# Designing a minibinder for UPF0102 protein ROA7450_00988

The target is UPF0102 protein ROA7450_00988 from Roseovarius.

Target sequence: MPKSQPKPNCATIEARAQRTGATAFLAGFTAEDQVAAVYQRRGATIQKRRWQGQGGEIDLIVQEGDVFVFVEVKKARSFQAAAARLHPRQMRRIYGAASEYLELLPKGELTSSRFDCAVVDVQGHIKVIENAFGHF

Starting binder sequence: MTLKEAFSKQVDSKVDNLSKKLPKSSQKELAKLAEKMKKEALKQPPESLDTLFTSFDIKVAKIFRKVFPDDDDPLYAIAAYQKKFRELKRKLQ

Co-folded model of the target and the binder:
């Protein structure tokens, strides 16, 4: 499904860019692997990769302190080309899968969570956009 | 107004608006969830409130999916209140 993204980029008011100093030799690594490494360098632990819920798949689940971060990984020609709201179908899938995952945790629905979008461009540069859902 | 008061205000506003679209059993479920979230917000440090609000959105979306399993339109309305909370947060600090 092609991404039609003419809107303002996923870098909303509170989005944060992440430098990609480790991407220079990323031949043979997936975009998800590259993004996981960015989070690990920030001190996060990787909880799941390509986690399958009954309602959908989450590309990456990490834990930053007490916060569980559900990450959608996007490949794009440029960060501007990745800009846009997530499609409603994609949001539905991610919300459903995140809900299933959270129910496995001790605090369940009270667990602090974040949805991030990590964009990987054709050169392997990575930009992490925190709180990417519905955030204009 | 404190940030925790802003959180509670946005949770209440979300419930008031979204409950109109739900049957009574789901309205009760949403109200119970909202009370849990407001109580949890009182225990959390202020910097955690954005992520706690995201957890609320996830559960609200689950309630709506049970009622409207094939309709994705409510998801934008559900997410809009976090944007408003963040706007209030920016003004408070």
């Amino acid at each position: 499904m092609p991404k039609s993204q003419p809107k303002p980029n996923c870098a909303t008011i509170e989005a944060r860019a992440q430098r990609t100093g480790a991407t220079a030799f990323l031949a043979g690594f997936t975009a998800e692997d590259q993004v996981a490494a960015v989070y690990q360098r920030r001190g996060a632990t990787i909880q799941k990769r390509r986690w399958q819920g009954q309602g959908g798949e989450i590309d990456l689940i990490v834990q930053e302190g007490d916060v569980f971060v559900f990450v959608e990984v996007k490949k794009a020609r440029s960060f501007q080309a990745a800009a846009a709201r997530l499609h409603p179908r994609q949001m539905r899938r991610i919300y459903g899968a995140a809900s299933e995952y959270l129910e496995l945790l001790p605090k369940g629905e009270l667990t602090s969570s974040r949805f991030d979008c990590a964009v990987v461009d054709v050169q392997g540069h990575i930009k992490v956009i925190e709180n990417a859902f519905g955030h204009f | 107004m404190t940030l925790k008061e802003a959180f509670s205000k946005q949770v209440d506003s979300k419930v008031d608006n979204l409950s109109k679209k739900l049957p009574k059993s789901s309205q009760k479920e949403l109200a119970k969830l909202a009370e849990k979230m407001k109580k949890e917000a009182l225990k959390q440090p202020p910097e955690s409130l954005d992520t706690l609000f995201t957890s609320f959105d996830i559960k609200v979306a689950k309630i709506f999916r049970k009622v409207f399993p094939d309709d994705d339109d409510p998801l934008y309305a559900i997410a809009a209140y976090q944007k408003k909370f963040r706007e209030l947060k920016r003004k408070l600090q």

All structures and binding effects described here are predicted by computer, and none is measured.

## Lysine in place of Leu75

What does lysine in place of Leu75 do in the binder's fourth helix?

Result: Predicted affinity falls sharply. Leucine rests against the target's Met91, Arg92 and Tyr95, whereas the mutant cannot be placed reliably. A positive charge probably suits neither this largely nonpolar patch nor the nearby arginine. The starting design remains the parent sequence, the best so far and the basis for the next mutant.

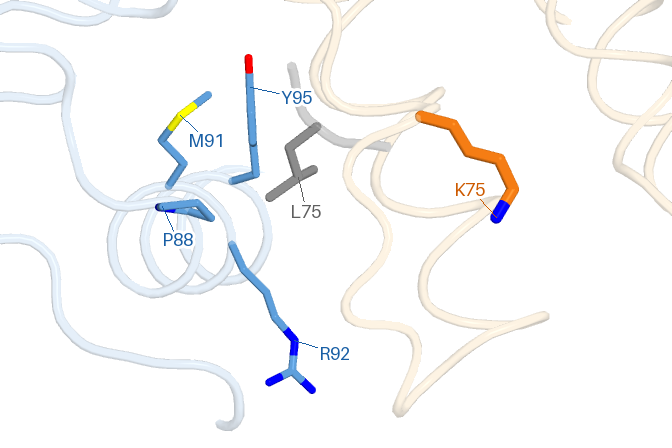
Lysine (orange) in place of Leu75 (gray), overlaid on the parent's pose, with target Pro88, Met91, Arg92 and Tyr95 (blue). Here and below, any dashes link polar atoms that lie close in one sampled model; the text follows the consensus of the predictions, so the two can differ.

## Valine in place of Ala79

How does the binder respond to valine in place of Ala79, one turn along?

Result: Predicted affinity is essentially unchanged. Alanine only grazes the target, while valine reaches its Met91, Tyr95 and Phe136. Binder Ile58 loses contact with Tyr95, however, which may offset the gain. Alanine stays.

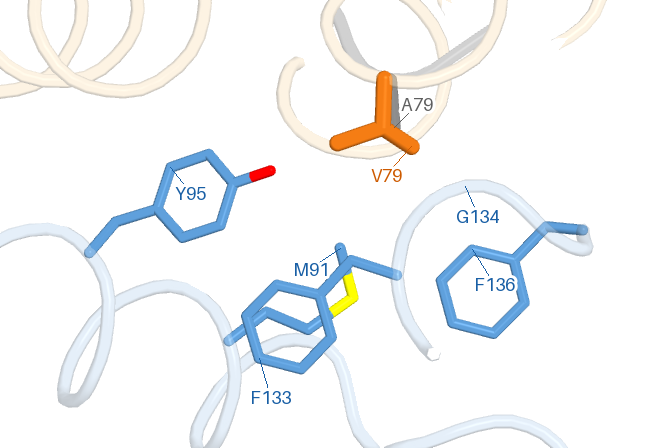
Valine in place of Ala79, near target Met91, Tyr95 and Phe136.

## Alanine in place of Lys36, histidine in place of Ser55

What follows from alanine in place of Lys36 in binder helix 2, plus histidine in place of Ser55 in helix 3?

Result: The pair is expected to reduce affinity greatly, and no dependable pose emerges. Lys36 forms a salt bridge with target Glu109, which alanine cannot do. Ser55 hydrogen-bonds to target Ser113 and the Thr111 backbone, where histidine may be too bulky. Either could be responsible, and neither is kept.

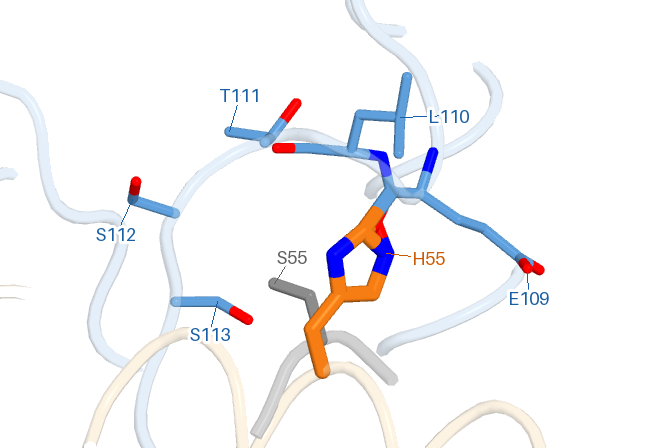
Histidine in place of Ser55, near target Thr111 and Ser113.

## Histidine in place of Ser55, phenylalanine in place of Ala61

What if histidine in place of Ser55 comes with phenylalanine in place of Ala61, also in binder helix 3?

Result: The predicted effect is negative, and the binding geometry is uncertain. Ala61 lies against target Tyr95, so both substitutions put rings where small residues meet the target. Crowding at either site is plausible. The parent sequence stands.

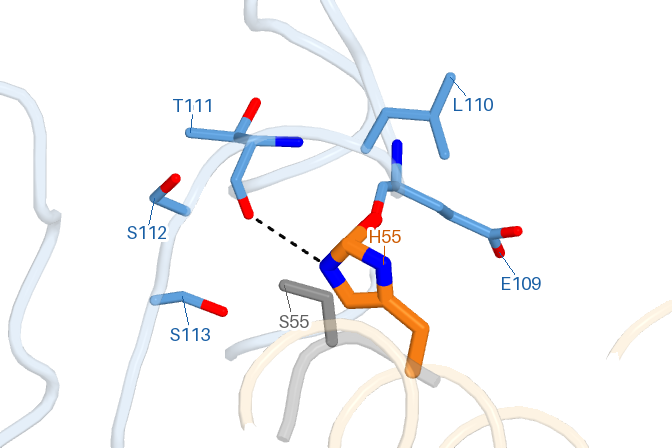
Histidine in place of Ser55, with target residues Glu109 through Ser113.

## Threonine in place of Asp57, isoleucine in place of Tyr76

How do threonine in place of Asp57 and isoleucine in place of Tyr76, in binder helices 3 and 4, fare together?

Result: Predicted affinity drops steeply, with no trustworthy pose. Asp57 touches target Tyr95, while Tyr76 lies against target Pro88 and Met91 and hydrogen-bonds to the Leu86 backbone. Isoleucine lacks tyrosine's reach and hydroxyl, though the threonine may also contribute. Both are dropped.

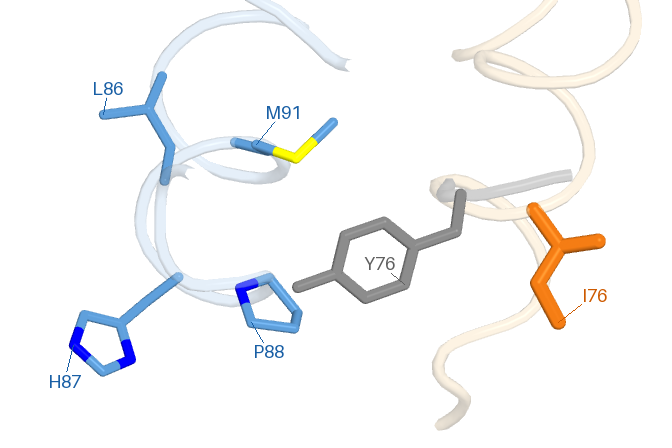
Isoleucine in place of Tyr76, overlaid on the parent's pose, near target Leu86, Pro88 and Met91.

## Asparagine in place of Thr54

What does asparagine in place of Thr54 bring to binder helix 3?

Result: The predicted effect is neutral. Asparagine keeps threonine's contacts with target Ser113 and Phe115 and adds hydrogen bonds to Ser113's side chain and backbone, while binder Glu40 loses touch with target Leu110. New hydrogen bonds may merely replace those made with water. Threonine stays.

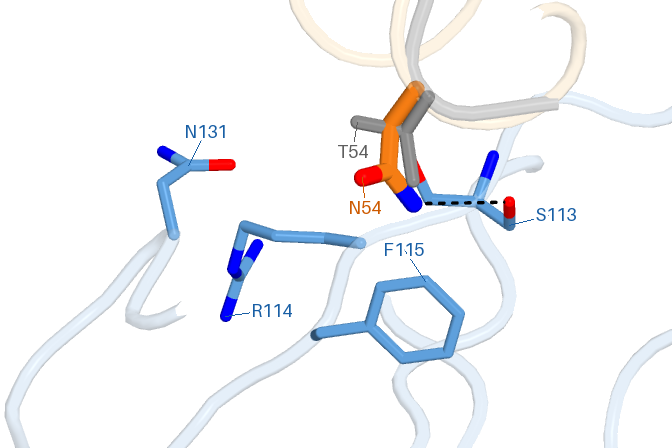
Asparagine in place of Thr54, near target Ser113 and Phe115.

## Histidine in place of Ser55, asparagine in place of Arg86

What happens when histidine in place of Ser55 accompanies asparagine in place of Arg86, in binder helix 4?

Result: Predicted affinity falls heavily, and the mutant's placement is unresolved. Arg86 only brushes target Asn131, Gly134 and His135. Suspicion therefore falls on histidine, which is shared by three weakened mutants, although it is never tested alone. The parent sequence is retained.

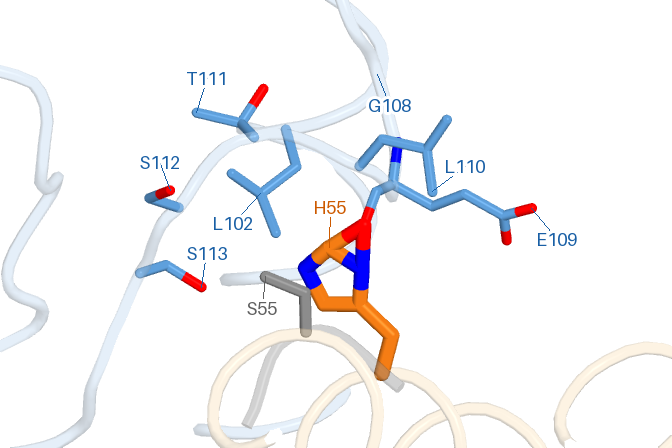
Histidine in place of Ser55, near target Leu102, Thr111 and Ser113.

## Leucine in place of Glu40

What is the effect of leucine in place of Glu40, in binder helix 2?

Result: Predicted affinity holds about steady. Leucine gives up the salt bridge to target Lys107 but still touches Leu110. Binder Met37 loses its Leu110 contact, and binder Thr51 its backbone bond to target Ser113. The salt bridge seems dispensable in this setting, but glutamate stays.

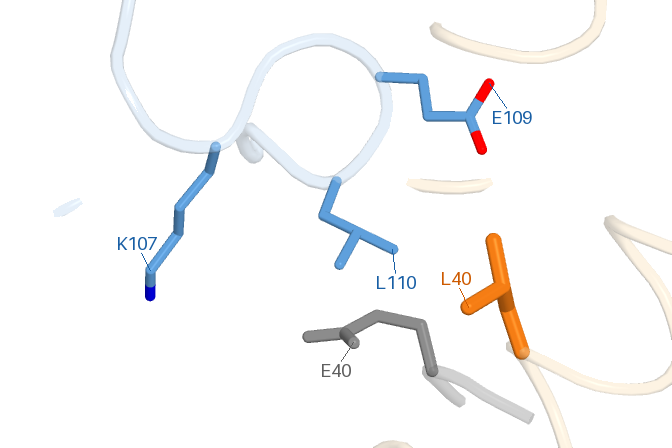
Leucine in place of Glu40, near target Lys107 and Leu110.

## Phenylalanine in place of Met37

And phenylalanine in place of Met37, on the same binder helix?

Result: This substitution is expected to enhance affinity greatly. Methionine touches only target Leu110, whereas phenylalanine lies against Glu109 too. Binder Lys36 also gains contact with Leu110, although binder Asp72 stops packing against target Arg92. The broad, rigid ring probably covers the target's loop better. This mutant becomes the parent sequence.

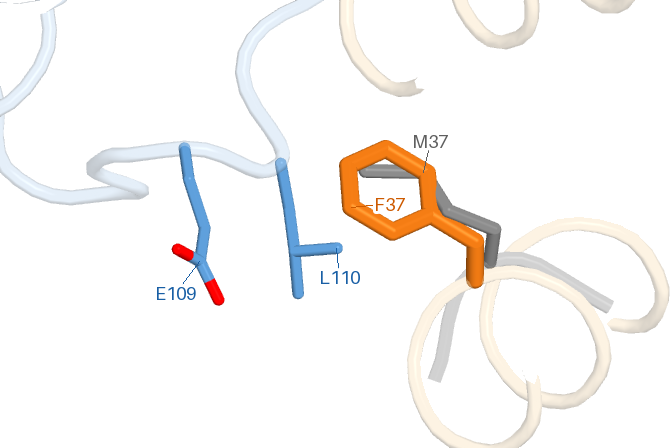
Phenylalanine in place of Met37, near target Glu109 and Leu110.

## Isoleucine in place of Thr51

What comes of isoleucine in place of Thr51, in binder helix 3?

Result: The predicted effect is strongly negative, with no credible pose. Threonine nestles against target Val67, Ser112 and Ser113, hydrogen-bonding to Ser112 and, backbone to backbone, to Ser113. Isoleucine is larger and has no hydroxyl, so it probably disrupts this close polar fit. Threonine stays.

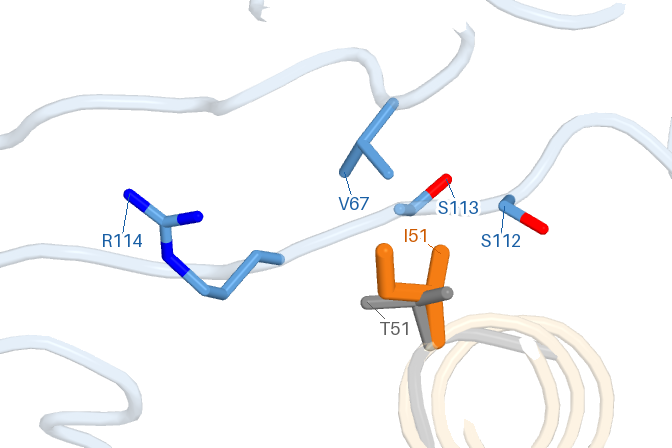
Isoleucine in place of Thr51, overlaid on the parent's pose, near target Val67, Ser112 and Ser113.

## Isoleucine in place of Phe37, methionine in place of Ile58

How does the binder fare with isoleucine in place of Phe37 and methionine in place of Ile58, in helices 2 and 3?

Result: Predicted affinity falls a long way, leaving the pose in doubt. In the parent sequence, Phe37 covers target Glu109 and Leu110, and Ile58 meets target Ser99 and Phe115. Both replacements are hydrophobic, so shape likely matters at one or both sites. Neither is kept.

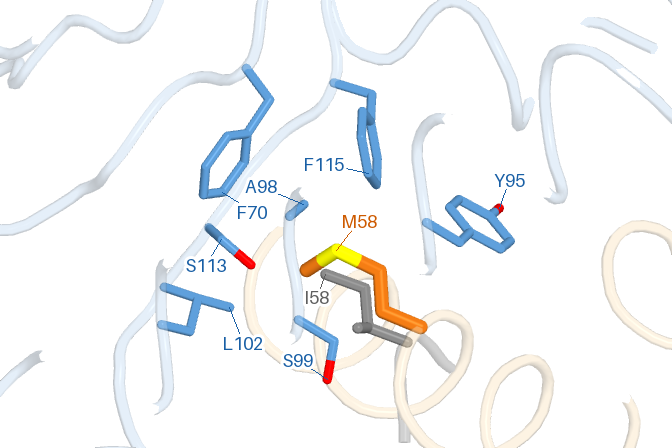
Methionine in place of Ile58, near target Tyr95, Ser99, Leu102 and Phe115.

## Glycine in place of Ala61

What does glycine in place of Ala61 do midway along binder helix 3?

Result: It is expected to reduce affinity. Alanine's contact with target Tyr95 disappears, although binder Ile58 gains target Ala98 and Leu102. The methyl group probably provides useful packing, and glycine also tends to loosen helices. Alanine stays.

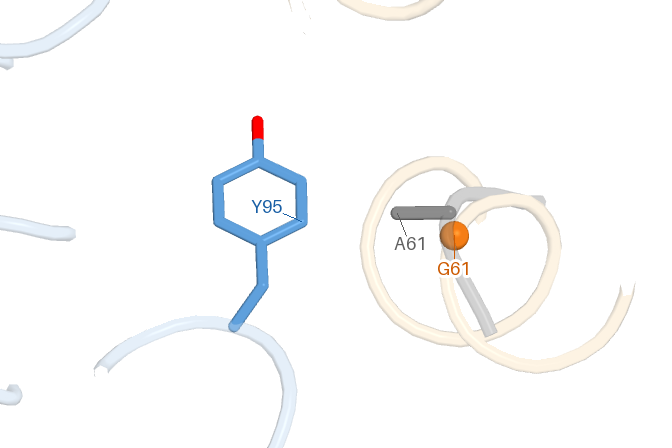
Glycine in place of Ala61, beside target Tyr95.

## Tyrosine in place of Thr54, phenylalanine in place of Ile58

What about tyrosine in place of Thr54 with phenylalanine in place of Ile58, a turn apart on the binder?

Result: Predicted affinity falls markedly. Tyrosine touches target Asn131 instead of Ser113 and Phe115, while phenylalanine trades target Ser99 and Phe115 for Tyr95, Ala98 and Leu102. Binder Thr51 loses target Ser112, and binder Lys36 loses target Leu110. Together the rings seem to shift the interface, at a cost that new contacts from binder Asp72 and Gln82 do not repay. Both are discarded.

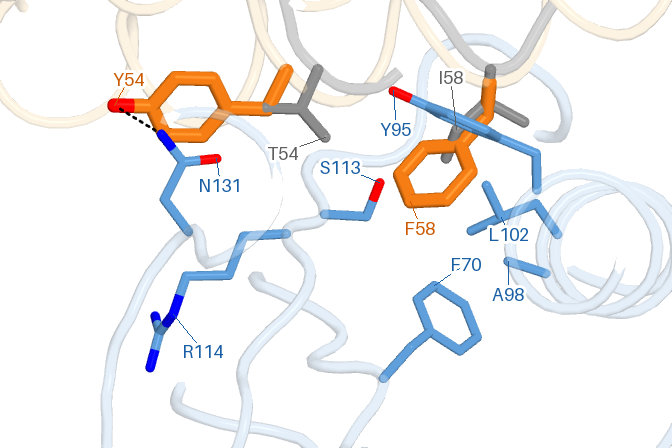
Tyrosine in place of Thr54 and phenylalanine in place of Ile58, near target Tyr95, Ala98, Leu102 and Asn131.

## Arginine in place of Glu40

How does arginine in place of the binder's Glu40 compare?

Result: The predicted effect is large and negative. The salt bridge with target Lys107 gives way to two neighboring positive charges, which probably repel. Binder residues 36 and 40 also lose target Leu110, though binder Tyr76 gains contacts elsewhere. Glutamate stays.

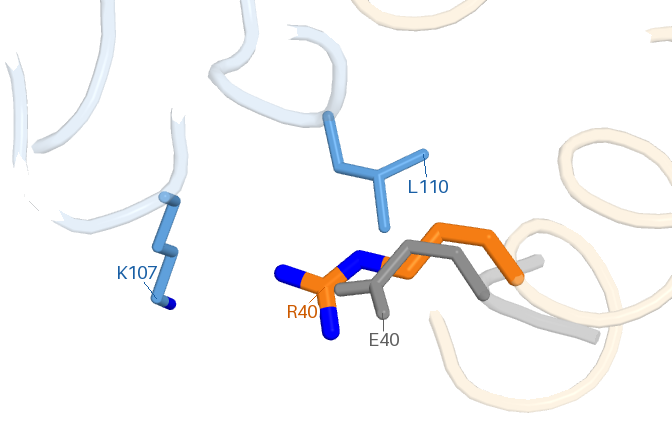
Arginine in place of Glu40, near target Lys107 and Leu110.

## Methionine in place of Glu40

And methionine in place of Glu40, at the same binder site?

Result: Predicted affinity drops sharply, and the mutant has no well-defined pose. Methionine cannot pair with target Lys107, but neither can leucine, which is tolerated in the earlier parent sequence. The neighboring Phe37 might make the difference, but the contacts leave this unexplained. Glutamate is retained.

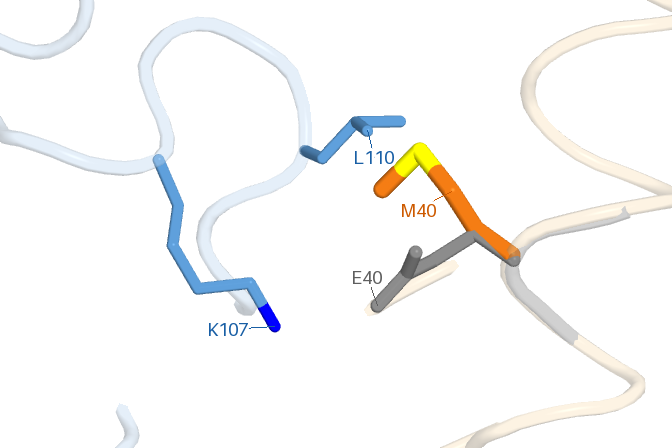
Methionine in place of Glu40, overlaid on the parent's pose, near target Lys107 and Leu110.

## Glutamine in place of Arg65

What does glutamine in place of Arg65 do, late in binder helix 3?

Result: Predicted affinity rises. Arginine lies against target Arg92, and glutamine keeps that contact while hydrogen-bonding to the Arg92 backbone. Binder Ile58 also gains target Ala98 and Leu102. Removing a positive charge beside another probably helps. This mutant becomes the parent sequence.

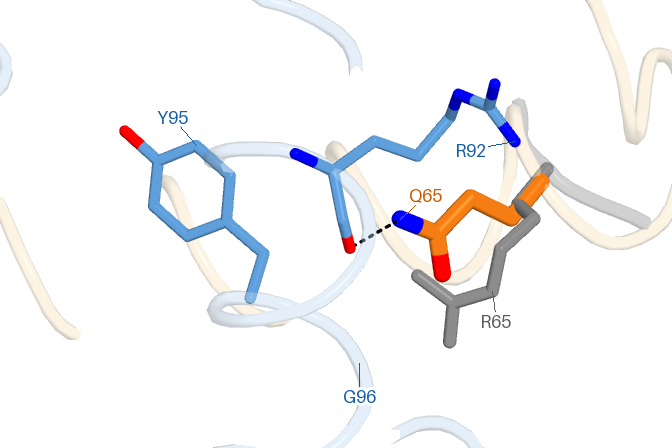
Glutamine in place of Arg65, near target Arg92, Tyr95 and Gly96.

## Glutamate in place of Asp50, isoleucine in place of Leu75

What do glutamate in place of Asp50 and isoleucine in place of Leu75 do in binder helices 3 and 4?

Result: Together they are expected to enhance affinity. Aspartate has no lasting target contact, whereas the longer glutamate hydrogen-bonds to target Asn131. Isoleucine preserves leucine's contacts with target Pro88, Met91, Arg92 and Tyr95, and binder Asp72 gains a salt bridge with target Arg89. Neither substitution can be credited alone, and both are kept.

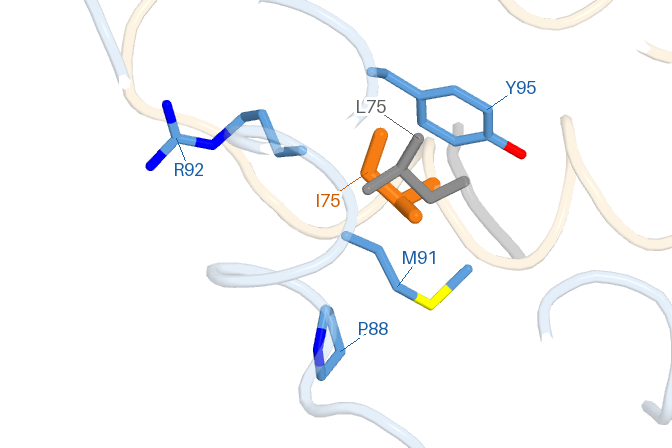
Isoleucine in place of Leu75, near target Pro88, Met91, Arg92 and Tyr95.

## What the target wants from a binder

The best design carries Phe37, Glu50, Gln65 and Ile75. Its interface is confidently modelled, and its predicted affinity is far above that of the starting design.

Final binder sequence: MTLKEAFSKQVDSKVDNLSKKLPKSSQKELAKLAEKFKKEALKQPPESLETLFTSFDIKVAKIFQKVFPDDDDPIYAIAAYQKKFRELKRKLQ

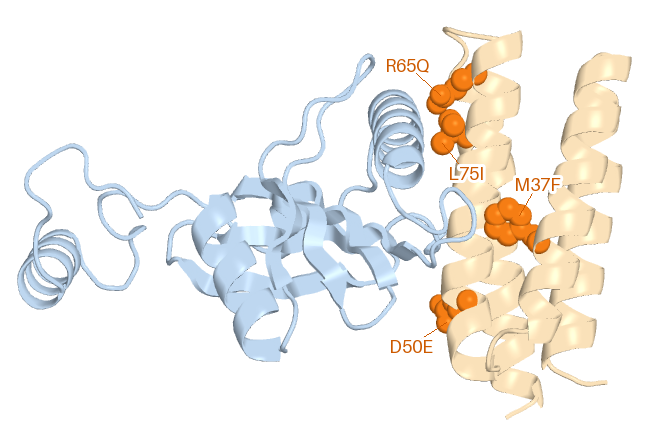
The final complex, with the target pale blue, the binder pale orange and the substituted side chains as orange spheres.

Against the target's Lys107 to Leu110 loop, the predictions favor an aromatic ring at binder position 37, flanked by Lys36 and Glu40 with their salt bridges. Arginine and methionine at 40 both fare poorly.

Along the target's Thr111 to Phe115 stretch, they favor compact polar binder residues: threonine at 51, serine at 55, and threonine or asparagine at 54. Binder Ile58 supplies hydrophobic packing and Ala61 a methyl group against target Tyr95. Isoleucine at 51 and glycine at 61 are disfavored, as is every tested pair that adds a ring at 54, 55, 58 or 61.

Around the target's Pro88 to Tyr95 helix, the predictions favor neutral, polar glutamine at binder position 65 and leucine or isoleucine at 75. The best design also retains Asp72 and Tyr76 here, and reaches target Asn131 with Glu50, though none of these is tested alone. Positive charges facing the target's Arg92 or Lys107 are best avoided.